# Shaping a minibinder for a HEPN domain protein

The surface this binder covers is built from helices and neighbouring loops, with aromatic and aliphatic side chains lying among charged ones. It belongs to a MAE-28990/MAE-18760-like HEPN domain-containing protein from Halobacteriales, and the sequence shown may be just one domain.

Target: MDPYCESAENLDRLRLKIGHLEEEWQEIYENWDDRENIRSVEEDIIPLIISTHAAIEDLTAHLILAFVVKDSFSERAFEYFYSGMSQSHRERLLVNCEILSNQTQGRISNFKGLRNDVAHGTFMQIGWHRDDVPKKMNDAFEVLNKFERAFTDREFIEEIYQGNNKI

Starting binder, 76 residues: MDFEEQKQLIVDFMEEVEAEGIDIEDITFKSMKEEYPEEFKDLDSREKISFYLLLDYLKHEYLENGVTLEELYEID

A model of the two together, with the target as the first chain:
């Protein structure tokens, strides 16, 4: 069985998770400008940012595996690609292969910055970036949707192979 | 260019680079494309991706796992 088929089952679970993340974002965003609930809204967004970034990392890793030709590469090589690479390394590889655009990589990097702020206990400073948070969240979901298309939309993936499109 | 041809070209270049005293870590897809323009002129995106993945993997095995250049010719 093609490892991609096993990854596609995991991708279906990730799609459901992405849908739930989008619903949670829409609920938070509806109250984004409610000054009476600012602290509650900021507390609600923290786990969403962390989970959304984790989804980007999972899809980036699966995208690398989708392009690994099984009959050519050994299991040792698959293990390297699956678990031996950092997210930054995967992003550079995908950009250099012309699969991922510099624009999309920039959106991932900006969102990673927001996630790092949250993870390092700098959330009190997030107020300086408050107007940027909805933009970064929307960019993150645009990234997730483009990654999902690379697994599911045959016309999109063929355009990438022909050099006529990028994620 | 199939997997074995790609491997042969990459390891041959790594041997040349090492023999010249140049750091193998500095080898890139771009530097190989510039060195071997005829071999690269008609690569489609899938072949290019396969080549980049193989280059990245072979460099990793050599630099991090101590696999010799002679051993890389036999890797699969």
């Amino acid at each position: 069985m093609d490892p991609y088929c096993e990854s596609a089952e995991n991708l279906d679970r990730l799609r459901l998770k992405i849908g739930h993340l989008e619903e949670e974002w829409q609920e938070i965003y509806e109250n984004w400008d409610d000054r009476e609930n600012i602290r509650s809204v900021e507390e609600d967004i923290i786990p969403l940012i962390i989970s959304t970034h984790a989804a980007i990392e999972d899809l980036t890793a699966h995208l690398i595996l989708a392009f690994v030709v099984k009959d050519s590469f050994s299991e040792r090589a698959f293990e390297y690609f699956y678990s031996g690479m950092s997210q930054s390394h995967r992003e550079r590889l995908l950009v250099n292969c012309e699969i991922l655009s510099n624009q999309t990589q920039g959106r991932i990097s900006n969102f990673k910055g927001l996630r790092n702020d949250v993870a390092h206990g700098t959330f009190m400073q997030i107020g300086w970036h408050r107007d940027d948070v909805p933009k970064k969240m929307n960019d993150a979901f645009e990234v997730l949707n483009k990654f999902e298309r690379a697994f599911t939309d045959r016309e999109f993936i063929e355009e990438i192979y022909q050099g006529n499109n990028k994620i | 260019m199939d997997f074995e041809e790609q491997k042969q070209l990459i390891v041959d270049f790594m041997e040349e680079v090492e023999a010249e005293g140049i750091d193998i870590e500095d080898i890139t897809f771009k530097s190989m494309k510039e060195e071997y323009p005829e071999e690269f002129k008609d690569l489609d995106s899938r072949e290019k991706i396969s080549f980049y993945l193989l280059l990245d993997y072979l460099k990793h095995e050599y630099l991090e796992n101590g696999v010799t250049l002679e051993e890389l010719y036999e890797i699969d």

The binder meets this surface mainly through its third helix. All structures and binding outcomes here come from computation, and none has been measured.

## 1. Position 55

Binder Leu55 sits in the third helix but has no steady target contact. Does L55F matter?

The design is predicted to bind more weakly, so the starting sequence remains the running best. Phe55 makes no steady contact either, leaving the loss unexplained by the interface.

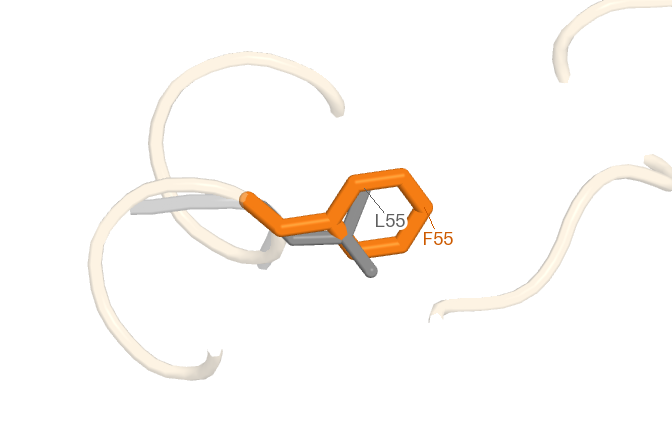
L55F, with no target residue close enough to draw; in the close-ups, old side chains are gray, new ones orange and target residues blue. These views use one predicted model apiece and draw its polar contacts as dashes; the text follows the consensus of the predictions, so the two can differ.

## 2. Positions 52 and 53

In the same helix, Tyr52 rests against target Leu93, Asn96 and Cys97, and Leu53 against Val68, Phe81 and Leu93. What follows from Y52L with L53W?

Predicted binding is far weaker, and the pair is dropped. The binder cannot be placed with confidence. Tryptophan may be too bulky for this hydrophobic patch, though either substitution could be responsible.

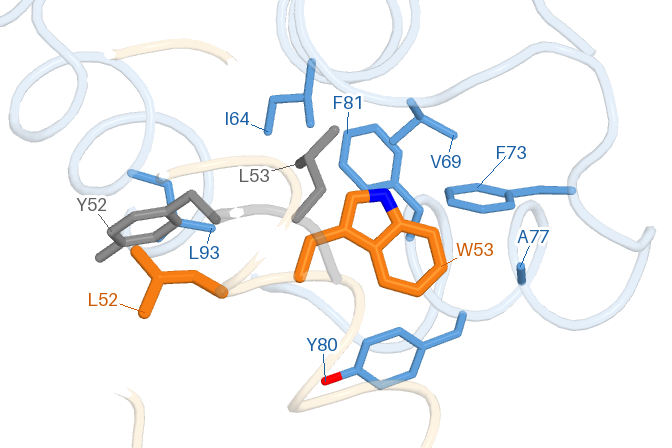
Y52L and L53W, with target residues including Phe73, Phe81 and Leu93.

## 3. Positions 40 and 76

Binder Phe40, in a loop, has no steady target contact, while the terminal Asp76 hydrogen-bonds through its backbone to target Ser74. How do F40L and D76S fare?

This design is predicted to bind more tightly and becomes the running best. Leu40 stays out of contact, and Ser76 adds a backbone-to-backbone hydrogen bond with Ser74, although binder Ile49 loses target Cys97 and Tyr52 loses Leu93. A better-anchored tail may help, but the two substitutions cannot be credited separately.

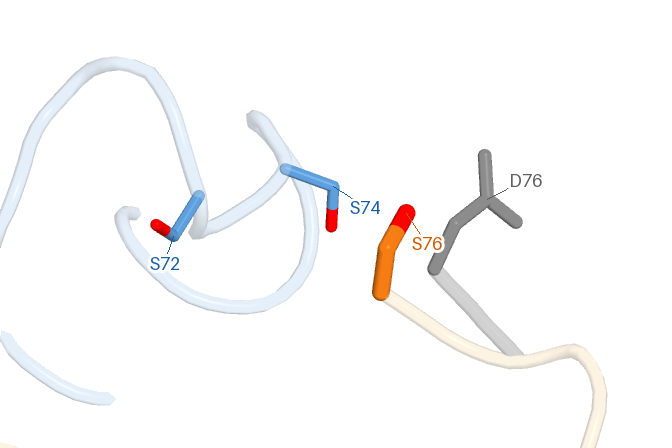
D76S beside target Ser72 and Ser74.

## 4. Position 3

From the binder's first helix, Phe3 leans on target Ser72 and Phe73. What happens with F3D?

The variant is predicted to bind more weakly and is set aside. Asp3 touches Lys70 and hydrogen-bonds to Ser72 but leaves Phe73, and binder Ser76 loses a hydrogen bond to Ser74. The new polar contact probably cannot repay the lost aromatic packing.

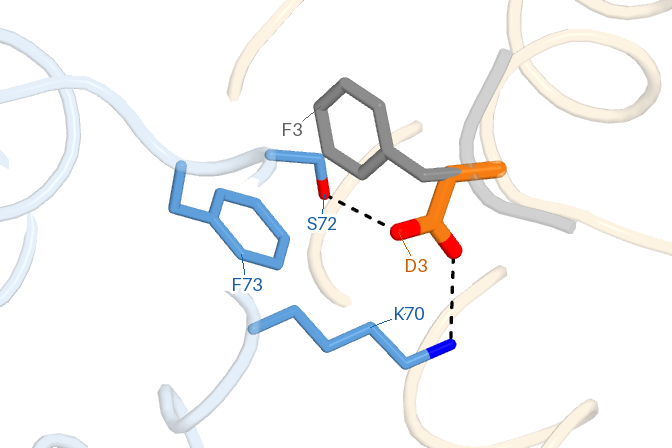
F3D with target Lys70, Ser72 and Phe73.

## 5. Position 57

Tyr57, in the binder's third helix, lies against target Ala77, Tyr80 and Phe81. What does Y57F, which removes only the hydroxyl, do?

Predicted binding is about the same, and the running best keeps tyrosine. Phe57 holds all three partners and also touches target Arg76, suggesting that the ring does the work.

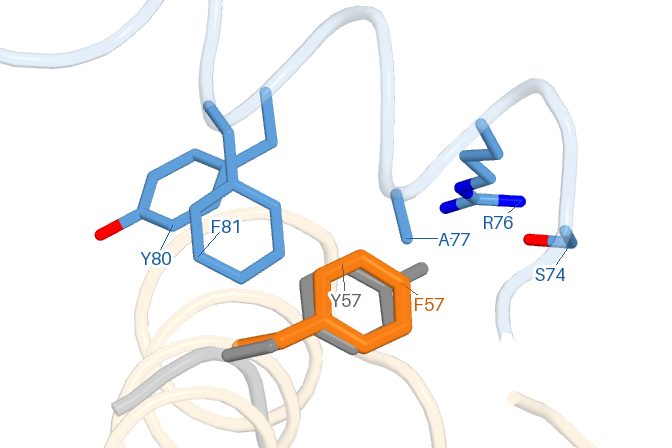
Y57F among target Arg76, Ala77, Tyr80 and Phe81.

## 6. Positions 50 and 60

Along that helix, Ser50 only grazes target Phe73, and His60 packs against Tyr80. Do S50D and H60F shift the balance?

The prediction hardly moves, so neither is kept. Asp50 just brushes Phe67 and Val69, while Phe60 still meets Tyr80. Position 50 seems peripheral, and one ring can apparently replace another at 60.

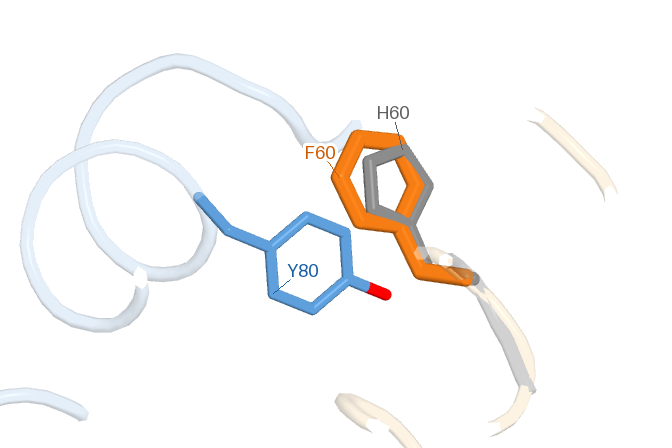
H60F against target Tyr80.

## 7. Positions 48 and 57

Binder Lys48, early in the third helix, makes only glancing contact with target Glu98 in this model, while Tyr57 covers Ala77, Tyr80 and Phe81. What about K48A with Y57I?

The design is predicted to bind far more weakly and is discarded. No reliable bound arrangement emerges. Branched isoleucine may be a poor substitute for a flat ring, but losing the positive charge near Glu98 could also contribute.

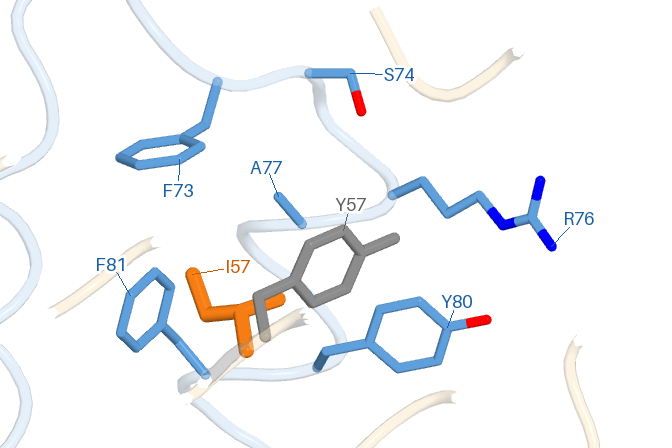
Y57I with target residues including Ala77, Tyr80 and Phe81.

## 8. Positions 57 and 60

Binder Tyr57 and His60 share target Tyr80 as a partner. How does Y57F behave alongside H60E?

Together they are predicted to bind more weakly, and the running best stands. Phe57 makes the same contacts as in step 5, and Glu60 still touches Tyr80. Since Y57F alone changed little, glutamate is the likely cause, perhaps because a carboxylate sits poorly against an electron-rich ring.

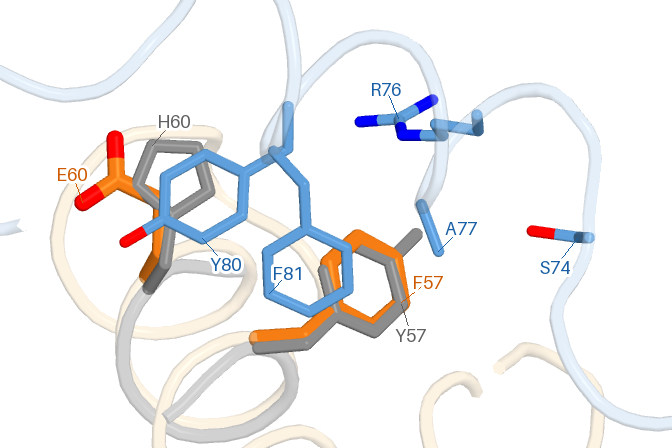
Y57F and H60E near target Arg76, Ala77, Tyr80 and Phe81.

## 9. Position 54

Leu54, midway along the binder's third helix, contacts target Phe73. What does the shorter side chain of L54V bring?

Weaker binding is predicted, so leucine stays. Val54 still reaches Phe73, but it probably covers the ring less fully, and valine is less comfortable in a helix.

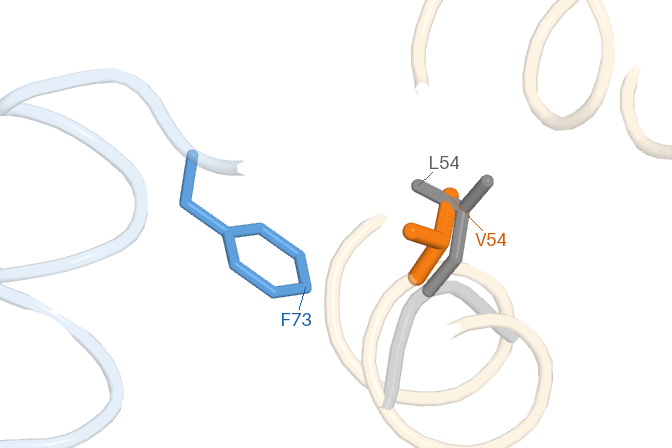
L54V next to target Phe73.

## 10. Position 45

At the start of the third helix, binder Ser45 hydrogen-bonds to the backbone of target Tyr161 and touches Tyr161 and Gln162. How does S45Q compare?

It is predicted to bind more tightly and joins the running best. Gln45 hydrogen-bonds to the backbone of Cys97 while lying against Tyr161 and Gly163. Its longer reach appears to bridge two stretches of the target that are distant in sequence.

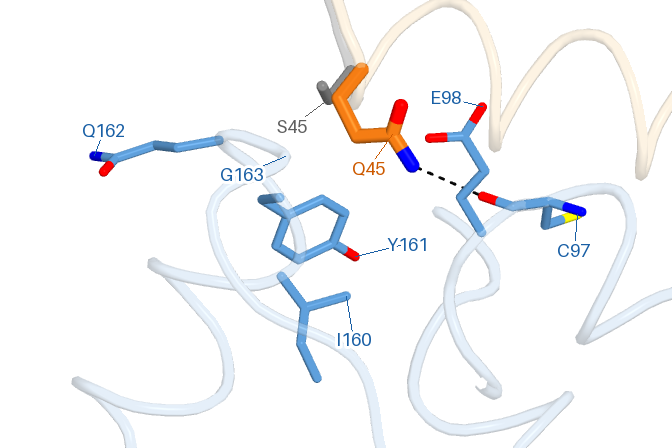
S45Q with target Cys97, Glu98 and Ile160 through Gly163.

## 11. Position 45 again

Binder Gln45 now spans target Cys97, Tyr161 and Gly163. What is the effect of the nonpolar Q45L?

The leucine version is predicted to bind more weakly, and glutamine is retained. Leu45 keeps only Tyr161. Its side chain cannot form hydrogen bonds, which likely accounts for the loss.

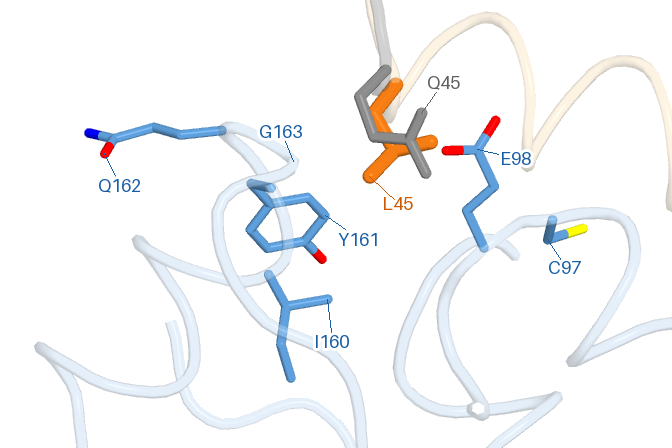
Q45L with target Cys97, Glu98 and Ile160 through Gly163.

## 12. Positions 48 and 54

In the running best, Lys48 forms a salt bridge with target Glu98, and Leu54 meets Phe73. What comes of enlarging both, through K48R and L54F?

The pair is predicted to bind more weakly and is left behind. Arg48 keeps the salt bridge and adds a hydrogen bond to the Cys97 backbone, while Phe54 stays on Phe73. These contacts do not explain the decline, though step 9 hints that position 54 is sensitive to shape.

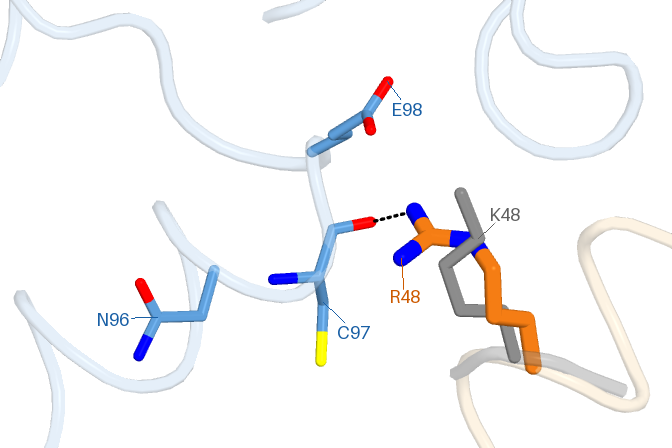
K48R near target Asn96, Cys97 and Glu98.

## 13. Positions 30 and 45

Lys30, in the binder's second helix, has no steady target contact, whereas Gln45 bonds to the backbone of target Cys97. Where do K30S and Q45D lead?

They lead to weaker predicted binding, and neither is adopted. Ser30 remains out of contact. Asp45 touches Tyr161 and Gln162 and hydrogen-bonds to the Gly163 backbone, but loses Cys97. A short acid that cannot make the bridge would fit steps 10 and 11, although K30S may share the responsibility.

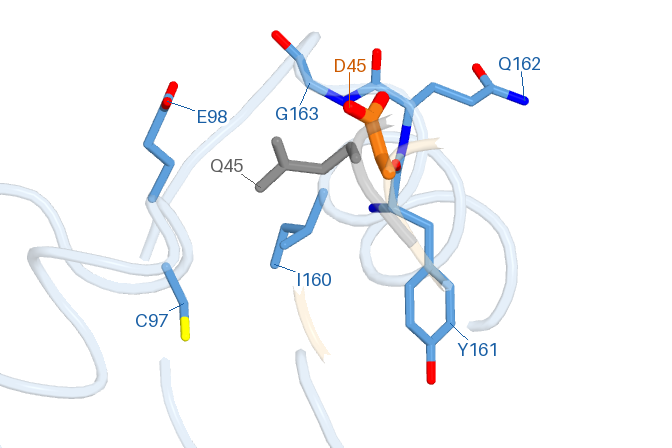
Q45D with target Cys97, Glu98 and Ile160 through Gly163.

## 14. Positions 50 and 60 again

Binder Ser50 skims target Phe73, and His60 sits on Tyr80. Do the longer side chains of S50M and H60R make a difference?

Predicted binding is essentially unchanged, as is the running best. Met50 scarcely reaches Phe73, and Arg60 keeps Tyr80. Arginine's flat, positive tip can lie against a ring, which may be why it is tolerated where glutamate seems not to be.

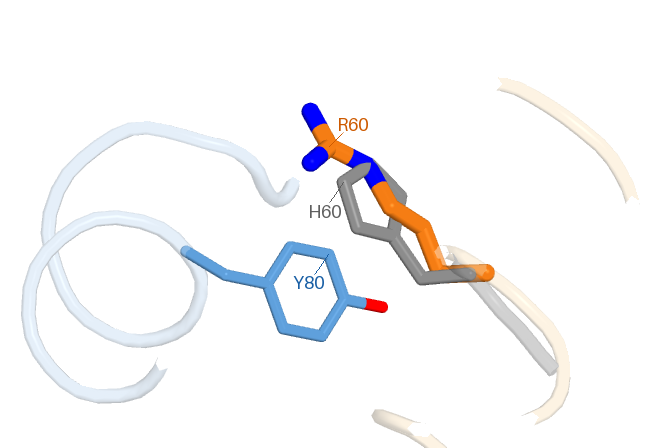
H60R against target Tyr80.

## 15. Positions 52 and 53 again

Here binder Tyr52 contacts target Leu93, Asn96 and Cys97, and Leu53 contacts Val68, Phe73, Phe81 and Leu93. What results from Y52I with L53S?

The design is predicted to bind more tightly and takes over as the running best. Ile52 keeps Asn96 and Cys97, while Ser53 only brushes its neighbours. Binder Ile49 gains Cys97, and Phe3 loses Ser72. The contacts do not readily explain the gain. Less bulk may let the helix settle better, consistent with step 2, but neither substitution was tried alone.

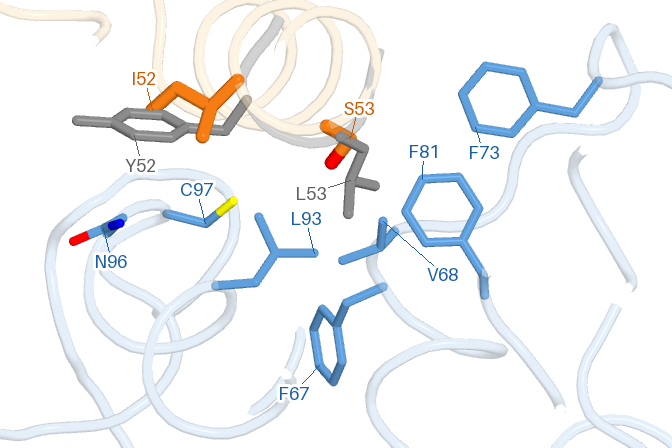
Y52I and L53S with target residues including Val68, Phe81, Leu93, Asn96 and Cys97.

## What this target wants

The best design overall carries F40L, S45Q, Y52I, L53S and D76S. It is predicted to bind far more tightly than the start, with a confidently modelled interface.

Final binder: MDFEEQKQLIVDFMEEVEAEGIDIEDITFKSMKEEYPEELKDLDQREKISFISLLDYLKHEYLENGVTLEELYEIS

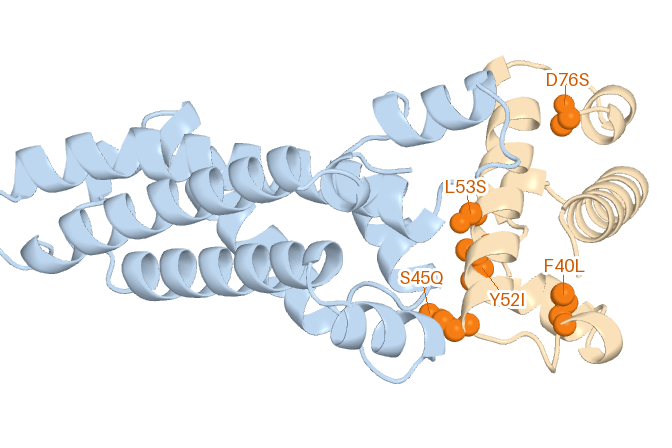
The final complex, with the target pale blue, the binder pale orange and the side chains that differ from the start as orange spheres.

The predictions favor an interface carried by the binder's third helix. At one end, they favor glutamine at 45, long and polar enough to bond to the backbone of target Cys97 and Glu98 while touching Tyr161. Farther along, they favor leucine at 54, apparently an aromatic ring at 57 against Tyr80 and Phe81, and the smaller combination of Ile52 and Ser53. Position 60 seems to accept histidine, phenylalanine or arginine, and position 50 appears permissive. Outside this helix, Phe3 is preferred against target Phe73, and Leu40 and Ser76 are favored as a pair.

The final model also has salt bridges from binder Arg46, Lys48 and Glu61 to target Glu158, Glu98 and Arg76, respectively. Binder Ile49 packs against Val68, Cys97, Ile99 and Tyr161, and Asp56 hydrogen-bonds to Tyr80 and His89. None of these was tested alone.

The predictions discourage aspartate at 3, leucine at 45, valine at 54, phenylalanine at 55, and probably acids at 45 and 60. K48R with L54F is also disfavored, and the pairs most worth avoiding are Y52L with L53W and K48A with Y57I.